Scientist: The target is a short-chain dehydrogenase from Gammaproteobacteria, possibly just one domain of it: MTRYIPITGIDCTVASLLIDTEAPLDVLHETAAYRIRAATQLLENVATGEGIHSELARALVVSLRDGCDLLDVVGRRLQAQVLSA

The starting design is a 79-residue minibinder: SSAIKKEVLNLAVEFFSALADASPGEVSKVQEKFRPRLVELYRRVARTEEERRLLEEALKSEPGVAQIGIYALLIIARQ

The predicted pose of the binder on its target:
């Protein structure tokens, strides 16, 4: 696994933000959880009937994509641990 | 309709909250628990061939379950 991989919440052709895949596993996981909780708390407010418009959807996607990218790194590292055991 | 959009929002909140609350070893279990519900709801909102193709791509891997939730939110935001 490449040490530094792009984070994809910002959909840009040139990546300026990278995940350090060698960071402590708990840090990667906590960062992912934080990004996702921020998005879900905001979604709960709009789910009460106000709906969601494209600008809000884009902001939520940034946090959710970042969180999912981090969880993917966590999952790949856990799988590598199982395979090497 | 407005009803399906609310279903998507509620499922997304439920799924992503469960992901955020999961320990590292539990993430795969959460994704597998929500997979059939996310797939079913996505198919109800997807309208274009491109949207259907995105589902097929997401189903090729375990992390792709979260992408289904994200894509469903984007679809209803445009409607």
């Amino acid at each position: 696994m490449t040490r530094y991989i792009p984070i994809t919440g910002i959909d840009c052709t040139v990546a300026s933000l990278l995940i350090d895949t060698e960071a402590p596993l708990d840090v990667l996981h906590e960062t992912a959880a934080y990004r996702i909780r921020a998005a879900t708390q905001l979604l709960e407010n709009v789910a009460t009937g106000e709906g969601i418009h494209s600008e809000l959807a884009r902001a939520l996607v940034v946090s959710l994509r970042d969180g999912c990218d981090l969880l993917d790194v966590v999952g790949r590292r856990l799988q590598a641990q199982v395979l090497s055991a | 309709s407005s009803a399906i959009k609310k279903e998507v929002l509620n499922l997304a909140v439920e799924f992503f909250s469960a992901l955020a609350d999961a320990s590292p070893g539990e993430v795969s279990k959460v994704q597998e628990k929500f997979r059939p519900r996310l797939v079913e709801l996505y198919r109800r909102v997807a309208r274009t061939e491109e949207e259907r193709r995105l589902l097929e791509e997401a189903l090729k891997s375990e992390p792709g379950v979260a992408q289904i939730g994200i894509y469903a939110l984007l679809i209803i935001a445009r409607q």

Where do they meet?

Colleague: On a mostly helical surface of the target. The binder's first helix lies against target Ile36, Leu43, Leu64 and Leu71, and its Asp21 forms a salt bridge with target Arg37. Its fourth helix covers target Val61, Arg65 and Cys68, and both helices reach the target's loop residue Ile52. All structures and binding effects here come from computation, not measurement.

Scientist: What happens with Leu19→Phe and Ala77→Asp in the binder?

Colleague: Predicted affinity is lower. Leu19, in the first helix, rests against target Leu71, while Ala77, in the fourth, grazes target Ile52, Ser54 and Ala57. The variant has no reliable placement, so its contacts are unknown. Either extra bulk or a charge beside nonpolar residues could be responsible.

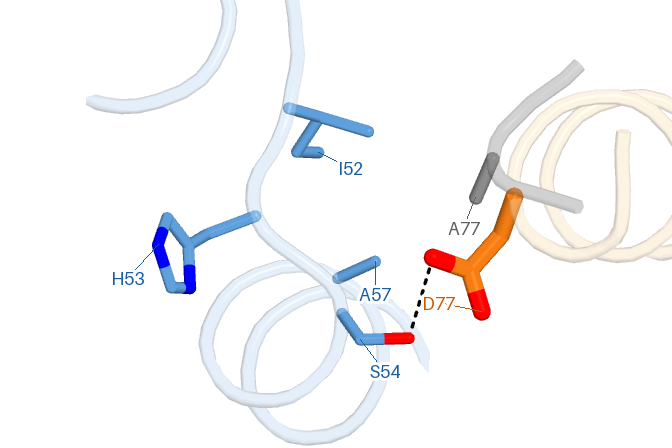
Ala77→Asp near target Ile52, His53, Ser54 and Ala57, with the old side chain gray, the new one orange and the target's residues blue. Only one of the repeated predictions is pictured each time, with dashes for its possible hydrogen bonds; the description keeps to bonds found in a majority of the models.

Scientist: And Val27→Ala with Ile70→Val?

Colleague: The calculation disfavors the pair. Val27, in the second helix, just brushes target Leu71, whereas Ile70, in the fourth, nestles among target Val61, Leu64 and Arg65. Both mutations remove carbon and may loosen the packing, though the model cannot dock the variant confidently.

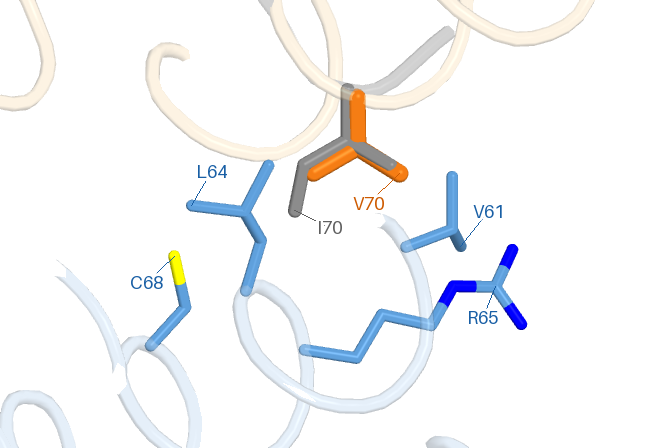
Ile70→Val beside target Val61, Leu64, Arg65 and Cys68.

Scientist: How about Phe16→Leu and Pro24→Ser?

Colleague: That variant is less likely to bind, by the model, and its position is uncertain. Phe16 lies against target Ile36 and Leu64, and Pro24, at the start of the second helix, meets target His29. Both rings disappear together, so I can't separate their effects.

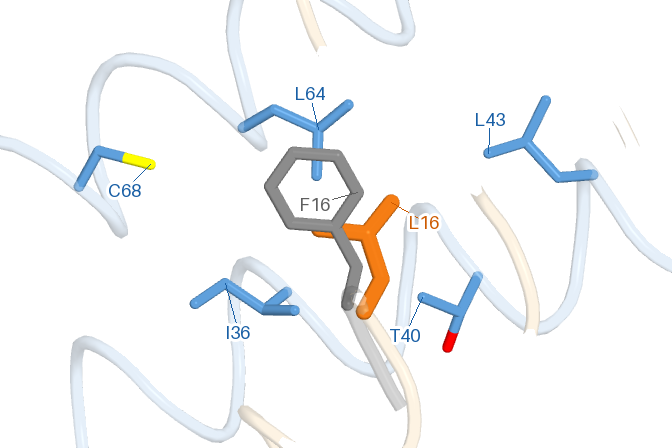
Phe16→Leu overlaid on the earlier pose, with target Ile36, Thr40, Leu43, Leu64 and Cys68.

Scientist: What do Ala22→Ser and Leu74→Val do?

Colleague: They lower predicted affinity. Ala22, in a loop, has a backbone hydrogen bond with target His29, and Leu74, in the fourth helix, contacts target Val61. Serine could in principle keep that bond, and valine suits helices less well than leucine, but without a dependable pose the cause stays open.

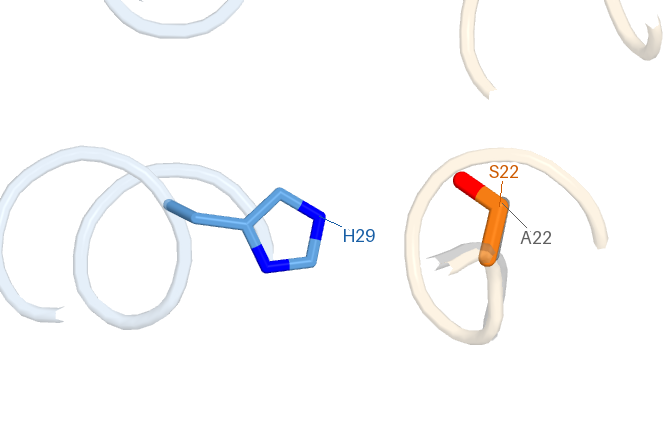
Ala22→Ser beside target His29.

Scientist: Suppose we combine Leu9→Ile and Phe16→Pro.

Colleague: The combination is disfavored by the calculation, and no clear binding mode emerges. Leu9 sits against target Ile52, and isoleucine changes its branching. Proline removes the ring facing target Ile36 and Leu64 and tends to kink a helix, making it the likelier suspect, though it isn't isolated.

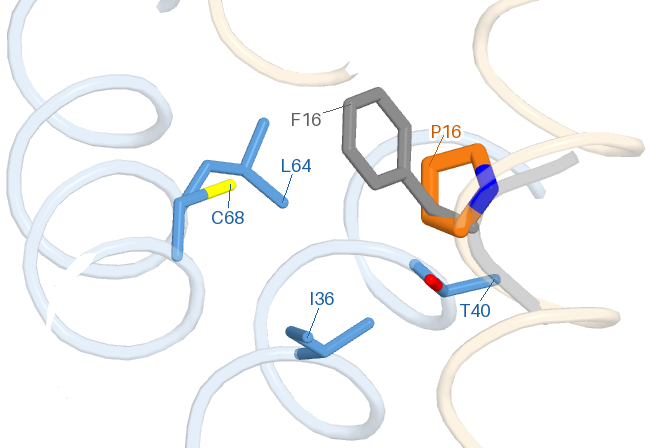
Phe16→Pro among target Ile36, Thr40, Leu64 and Cys68.

Scientist: What about Phe16→Leu alone?

Colleague: Predicted affinity is lower here too. This single mutation is enough to leave the model unsure where the binder sits. Leucine is still hydrophobic, so I infer that spanning target Ile36 and Leu64 takes the size or flat shape of the ring.

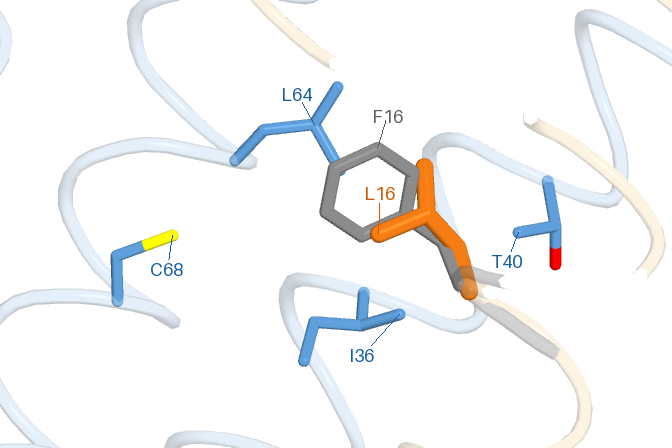
Phe16→Leu among target Ile36, Thr40, Leu64 and Cys68.

Scientist: And Phe16→Leu together with Leu73→Phe?

Colleague: By the model, binding is less likely than for the working design. Leu73, in the fourth helix, leans on target Leu43. Adding a ring there doesn't make up for the one lost at position 16, and the placement remains unresolved.

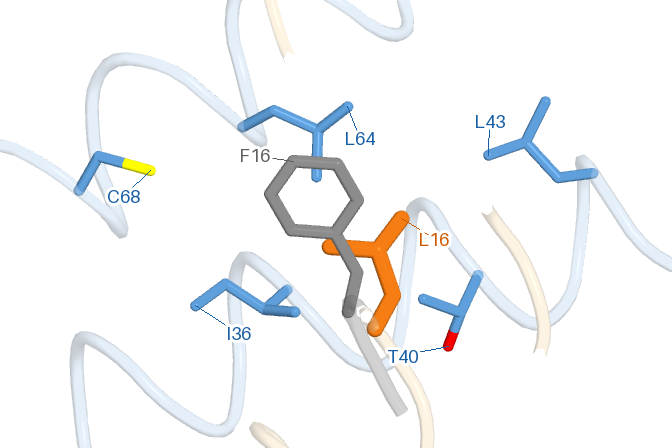
Phe16→Leu superimposed on the earlier pose, near target Ile36, Thr40, Leu43, Leu64 and Cys68.

Scientist: How does Phe16→Lys fare?

Colleague: Its predicted affinity is far lower. No trustworthy complex comes out, but in the original arrangement lysine would bring a charge toward target Ile36 and Leu64. Shedding the water around that charge is costly, which may explain why it does worse than leucine.

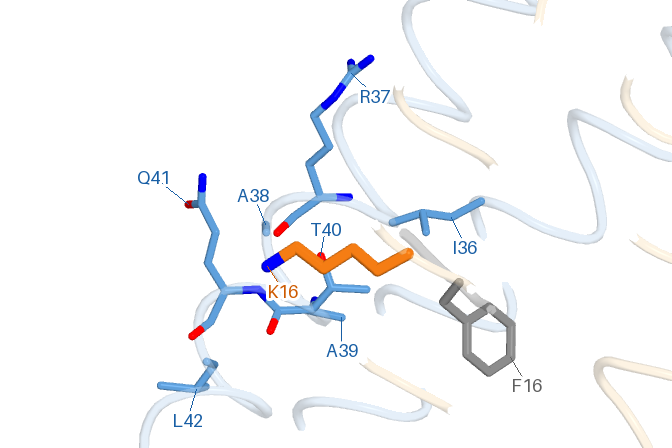
Phe16→Lys laid onto the earlier pose, beside target residues Ile36 through Leu42.

Scientist: What comes of Ala20→Phe with Leu73→Trp?

Colleague: The calculation disfavors them. Ala20, in the first helix, fits against target Ile36 and Arg37, with a backbone hydrogen bond to the arginine. Large rings there and opposite target Leu43 could hold the partners apart, though the geometry is too uncertain to identify a clash.

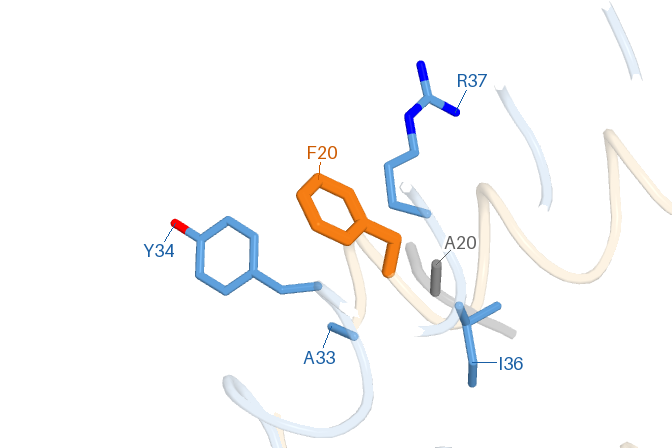
Ala20→Phe near target Ala33, Tyr34, Ile36 and Arg37.

Scientist: And Leu73→Ile?

Colleague: Predicted affinity is about the same. Isoleucine meets target Leu43 just as leucine does, suggesting that this spot accepts either branching of a medium hydrophobic side chain. The working design keeps leucine.

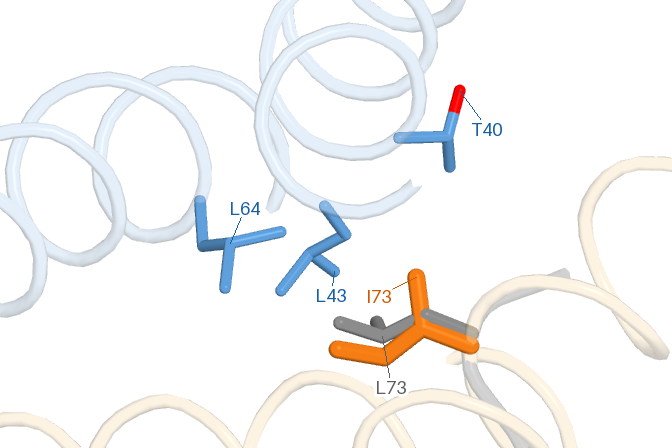
Leu73→Ile near target Thr40, Leu43 and Leu64, with the old binder laid onto the new pose.

Scientist: What does the model make of Ile70→Arg and Ala77→Gly?

Colleague: It finds the variant less likely to bind and gives it no firm location. Arginine would replace the hydrophobic contact with target Val61 and Leu64 by a positive charge near target Arg65. Glycine removes the methyl near target Ile52 and may weaken the helix. Either could contribute.

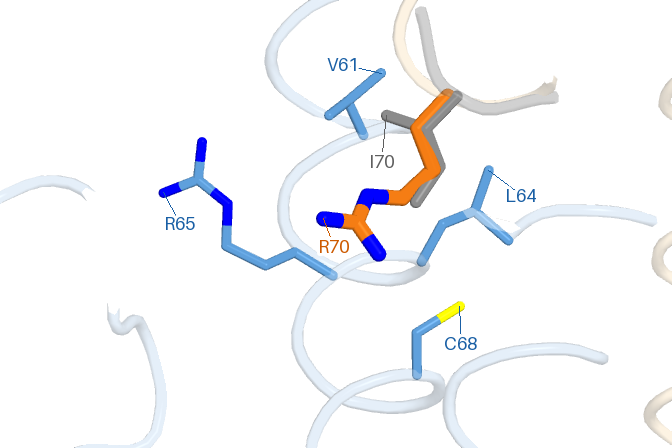
Ile70→Arg beside target Val61, Leu64, Arg65 and Cys68.

Scientist: How do Ala22→Lys and Ala77→Val compare?

Colleague: Predicted affinity falls below the working design's. Lysine might disturb the loop that bonds to target His29, or valine might crowd target Ile52, Ser54 and Ala57. With the pose in doubt, both are guesses.

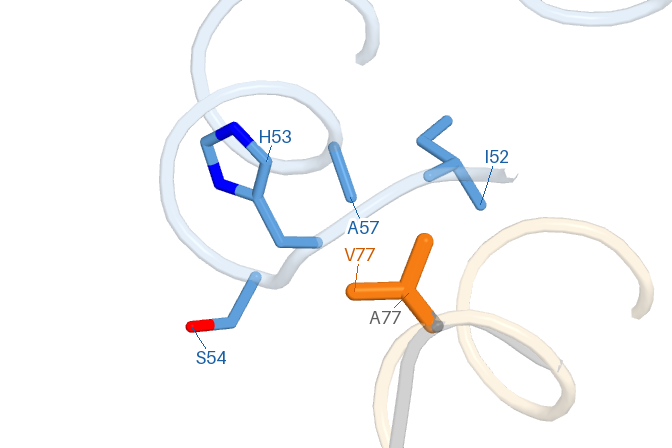
Ala77→Val overlaid on the earlier pose, near target Ile52, His53, Ser54 and Ala57.

Scientist: What about Ala20→Asp?

Colleague: It is disfavored by the calculation. Although aspartate could in principle pair with target Arg37, the binder's Asp21 already does, and the variant has no convincing fit. Alanine's close approach to target Ile36 and Arg37 probably leaves little room for a larger or charged group.

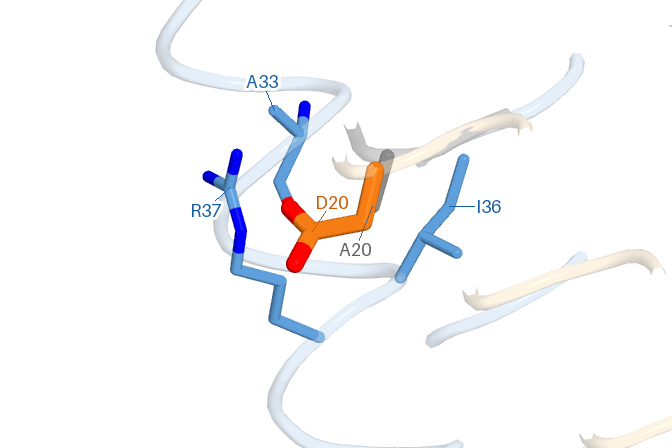
Ala20→Asp superimposed on the earlier pose, with target Ala33, Ile36 and Arg37.

Scientist: And Leu74→Glu?

Colleague: Predicted affinity is much higher, and this becomes the working design. Glutamate lies against target Val61, as leucine does, so the contacts don't explain the gain. Its methylene groups may keep the packing while its charged tip faces water. It might also complement the target's nearby Arg65, but no salt bridge appears.

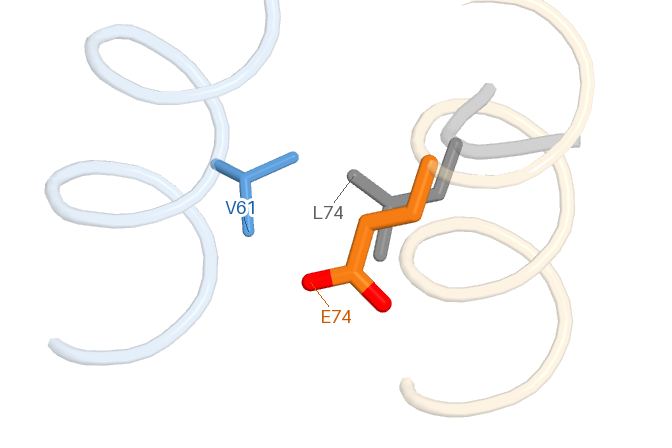
Leu74→Glu beside target Val61.

Scientist: With Glu74 in place, what does Gly25→Glu do?

Colleague: The calculation has no real preference. Either residue at this second-helix position only skims target Leu78. The added side chain probably stays largely in solvent at the interface's edge, and glycine is retained.

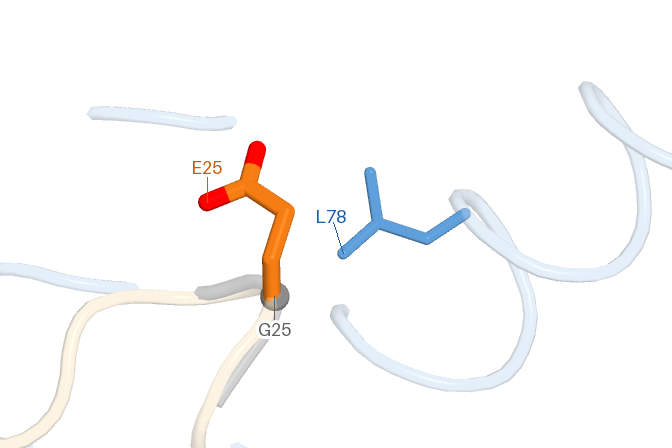
Gly25→Glu near target Leu78.

Scientist: What about Lys6→Arg and Gln67→Asp?

Colleague: Together they give lower predicted affinity. Lys6, in the first helix, hydrogen-bonds to the backbone of target Ala47, and arginine also reaches that of Gly49. Gln67, in the fourth helix, has no lasting target contact, while aspartate forms a salt bridge with target Arg65. These gains don't explain the outcome; exposed polar bonds may simply not repay the water they displace. Both mutations are left out.

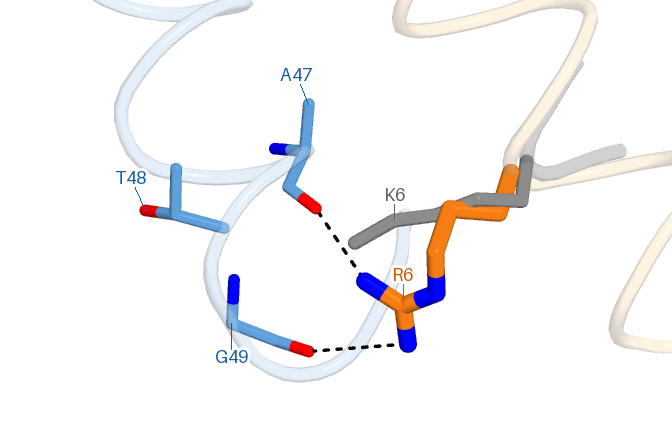
Lys6→Arg beside target Ala47, Thr48 and Gly49.

Scientist: And Gln31→Tyr with Gln67→Asp?

Colleague: This variant is more likely to bind, by the model, so both mutations join the working design. Gln31, in the second helix, has no persistent target contact, but tyrosine lightly touches target Leu71. Asp67 has no steady partner on the target this time. The ring may extend the hydrophobic surface, and the acid may suit the charge of target Arg65 from a distance, but neither can be credited alone.

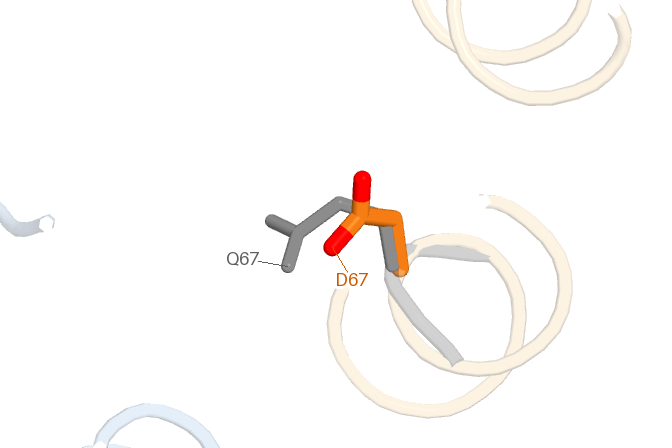
Gln67→Asp, with no target residue close enough to be drawn.

Scientist: What happens with Leu9→Met?

Colleague: Predicted affinity is essentially unchanged. In the working design, Leu9 contacts target Ala47 and Ile52. Methionine keeps those and adds target Leu43, Val46 and Gly51. Ordering its more flexible chain may offset the wider reach, and leucine stays.

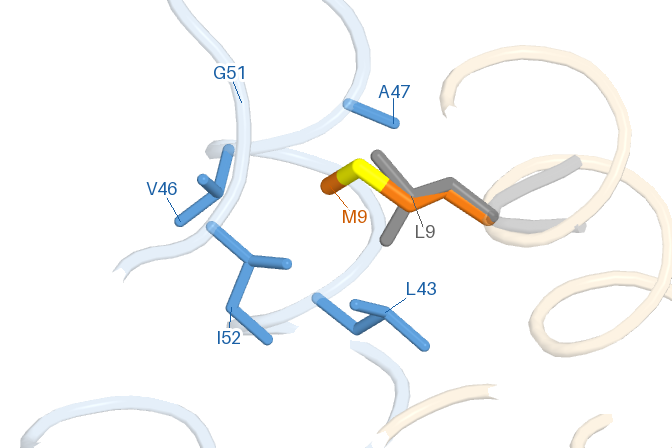
Leu9→Met among target Leu43, Val46, Ala47, Gly51 and Ile52.

Scientist: Which design is best overall?

Colleague: The one with Gln31→Tyr, Gln67→Asp and Leu74→Glu, which has a confidently modelled interface and much higher predicted affinity than the start: SSAIKKEVLNLAVEFFSALADASPGEVSKVYEKFRPRLVELYRRVARTEEERRLLEEALKSEPGVADIGIYALEIIARQ

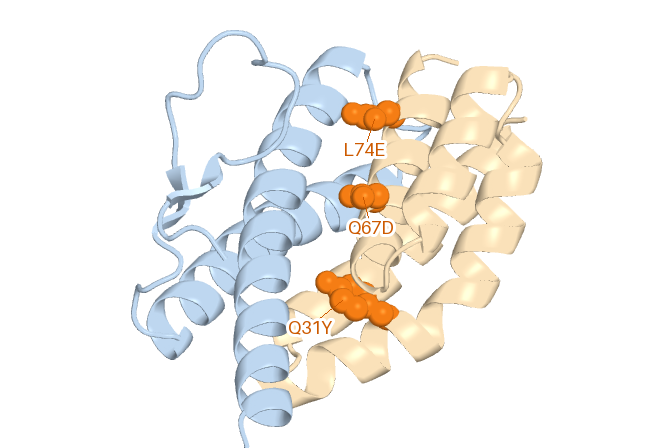
The final complex, with the target pale blue, the binder pale orange and side chains that differ from the start as orange spheres.

Scientist: So what does this target want from a binder?

Colleague: The predictions favor a hydrophobic face with polar groups around it. In the binder, that means the Phe16 ring against target Ile36, Thr40 and Leu64, and small Ala20 against target Ile36 and Arg37. Medium hydrophobic side chains suit position 9, leucine or methionine by target Ile52, and position 73, leucine or isoleucine by target Leu43. The final model also relies on Ile70 against target Val61, Leu64 and Arg65, Val13 against target Leu43, and Leu19 and Val27 against target Leu71, though none is varied alone.

Among polar features, it keeps Asp21 paired with target Arg37 and Ala22's backbone bonded to target His29. The clearest predicted gain is glutamate at position 74, with Tyr31 and Asp67 favored as a pair.

The calculations argue against shrinking Phe16 and against charge at positions 16 and 20. Paired mutations suggest caution with large rings at 20 and 73 and with replacing Ala22 or Ala77. Extra contacts alone are no reason to expect tighter binding.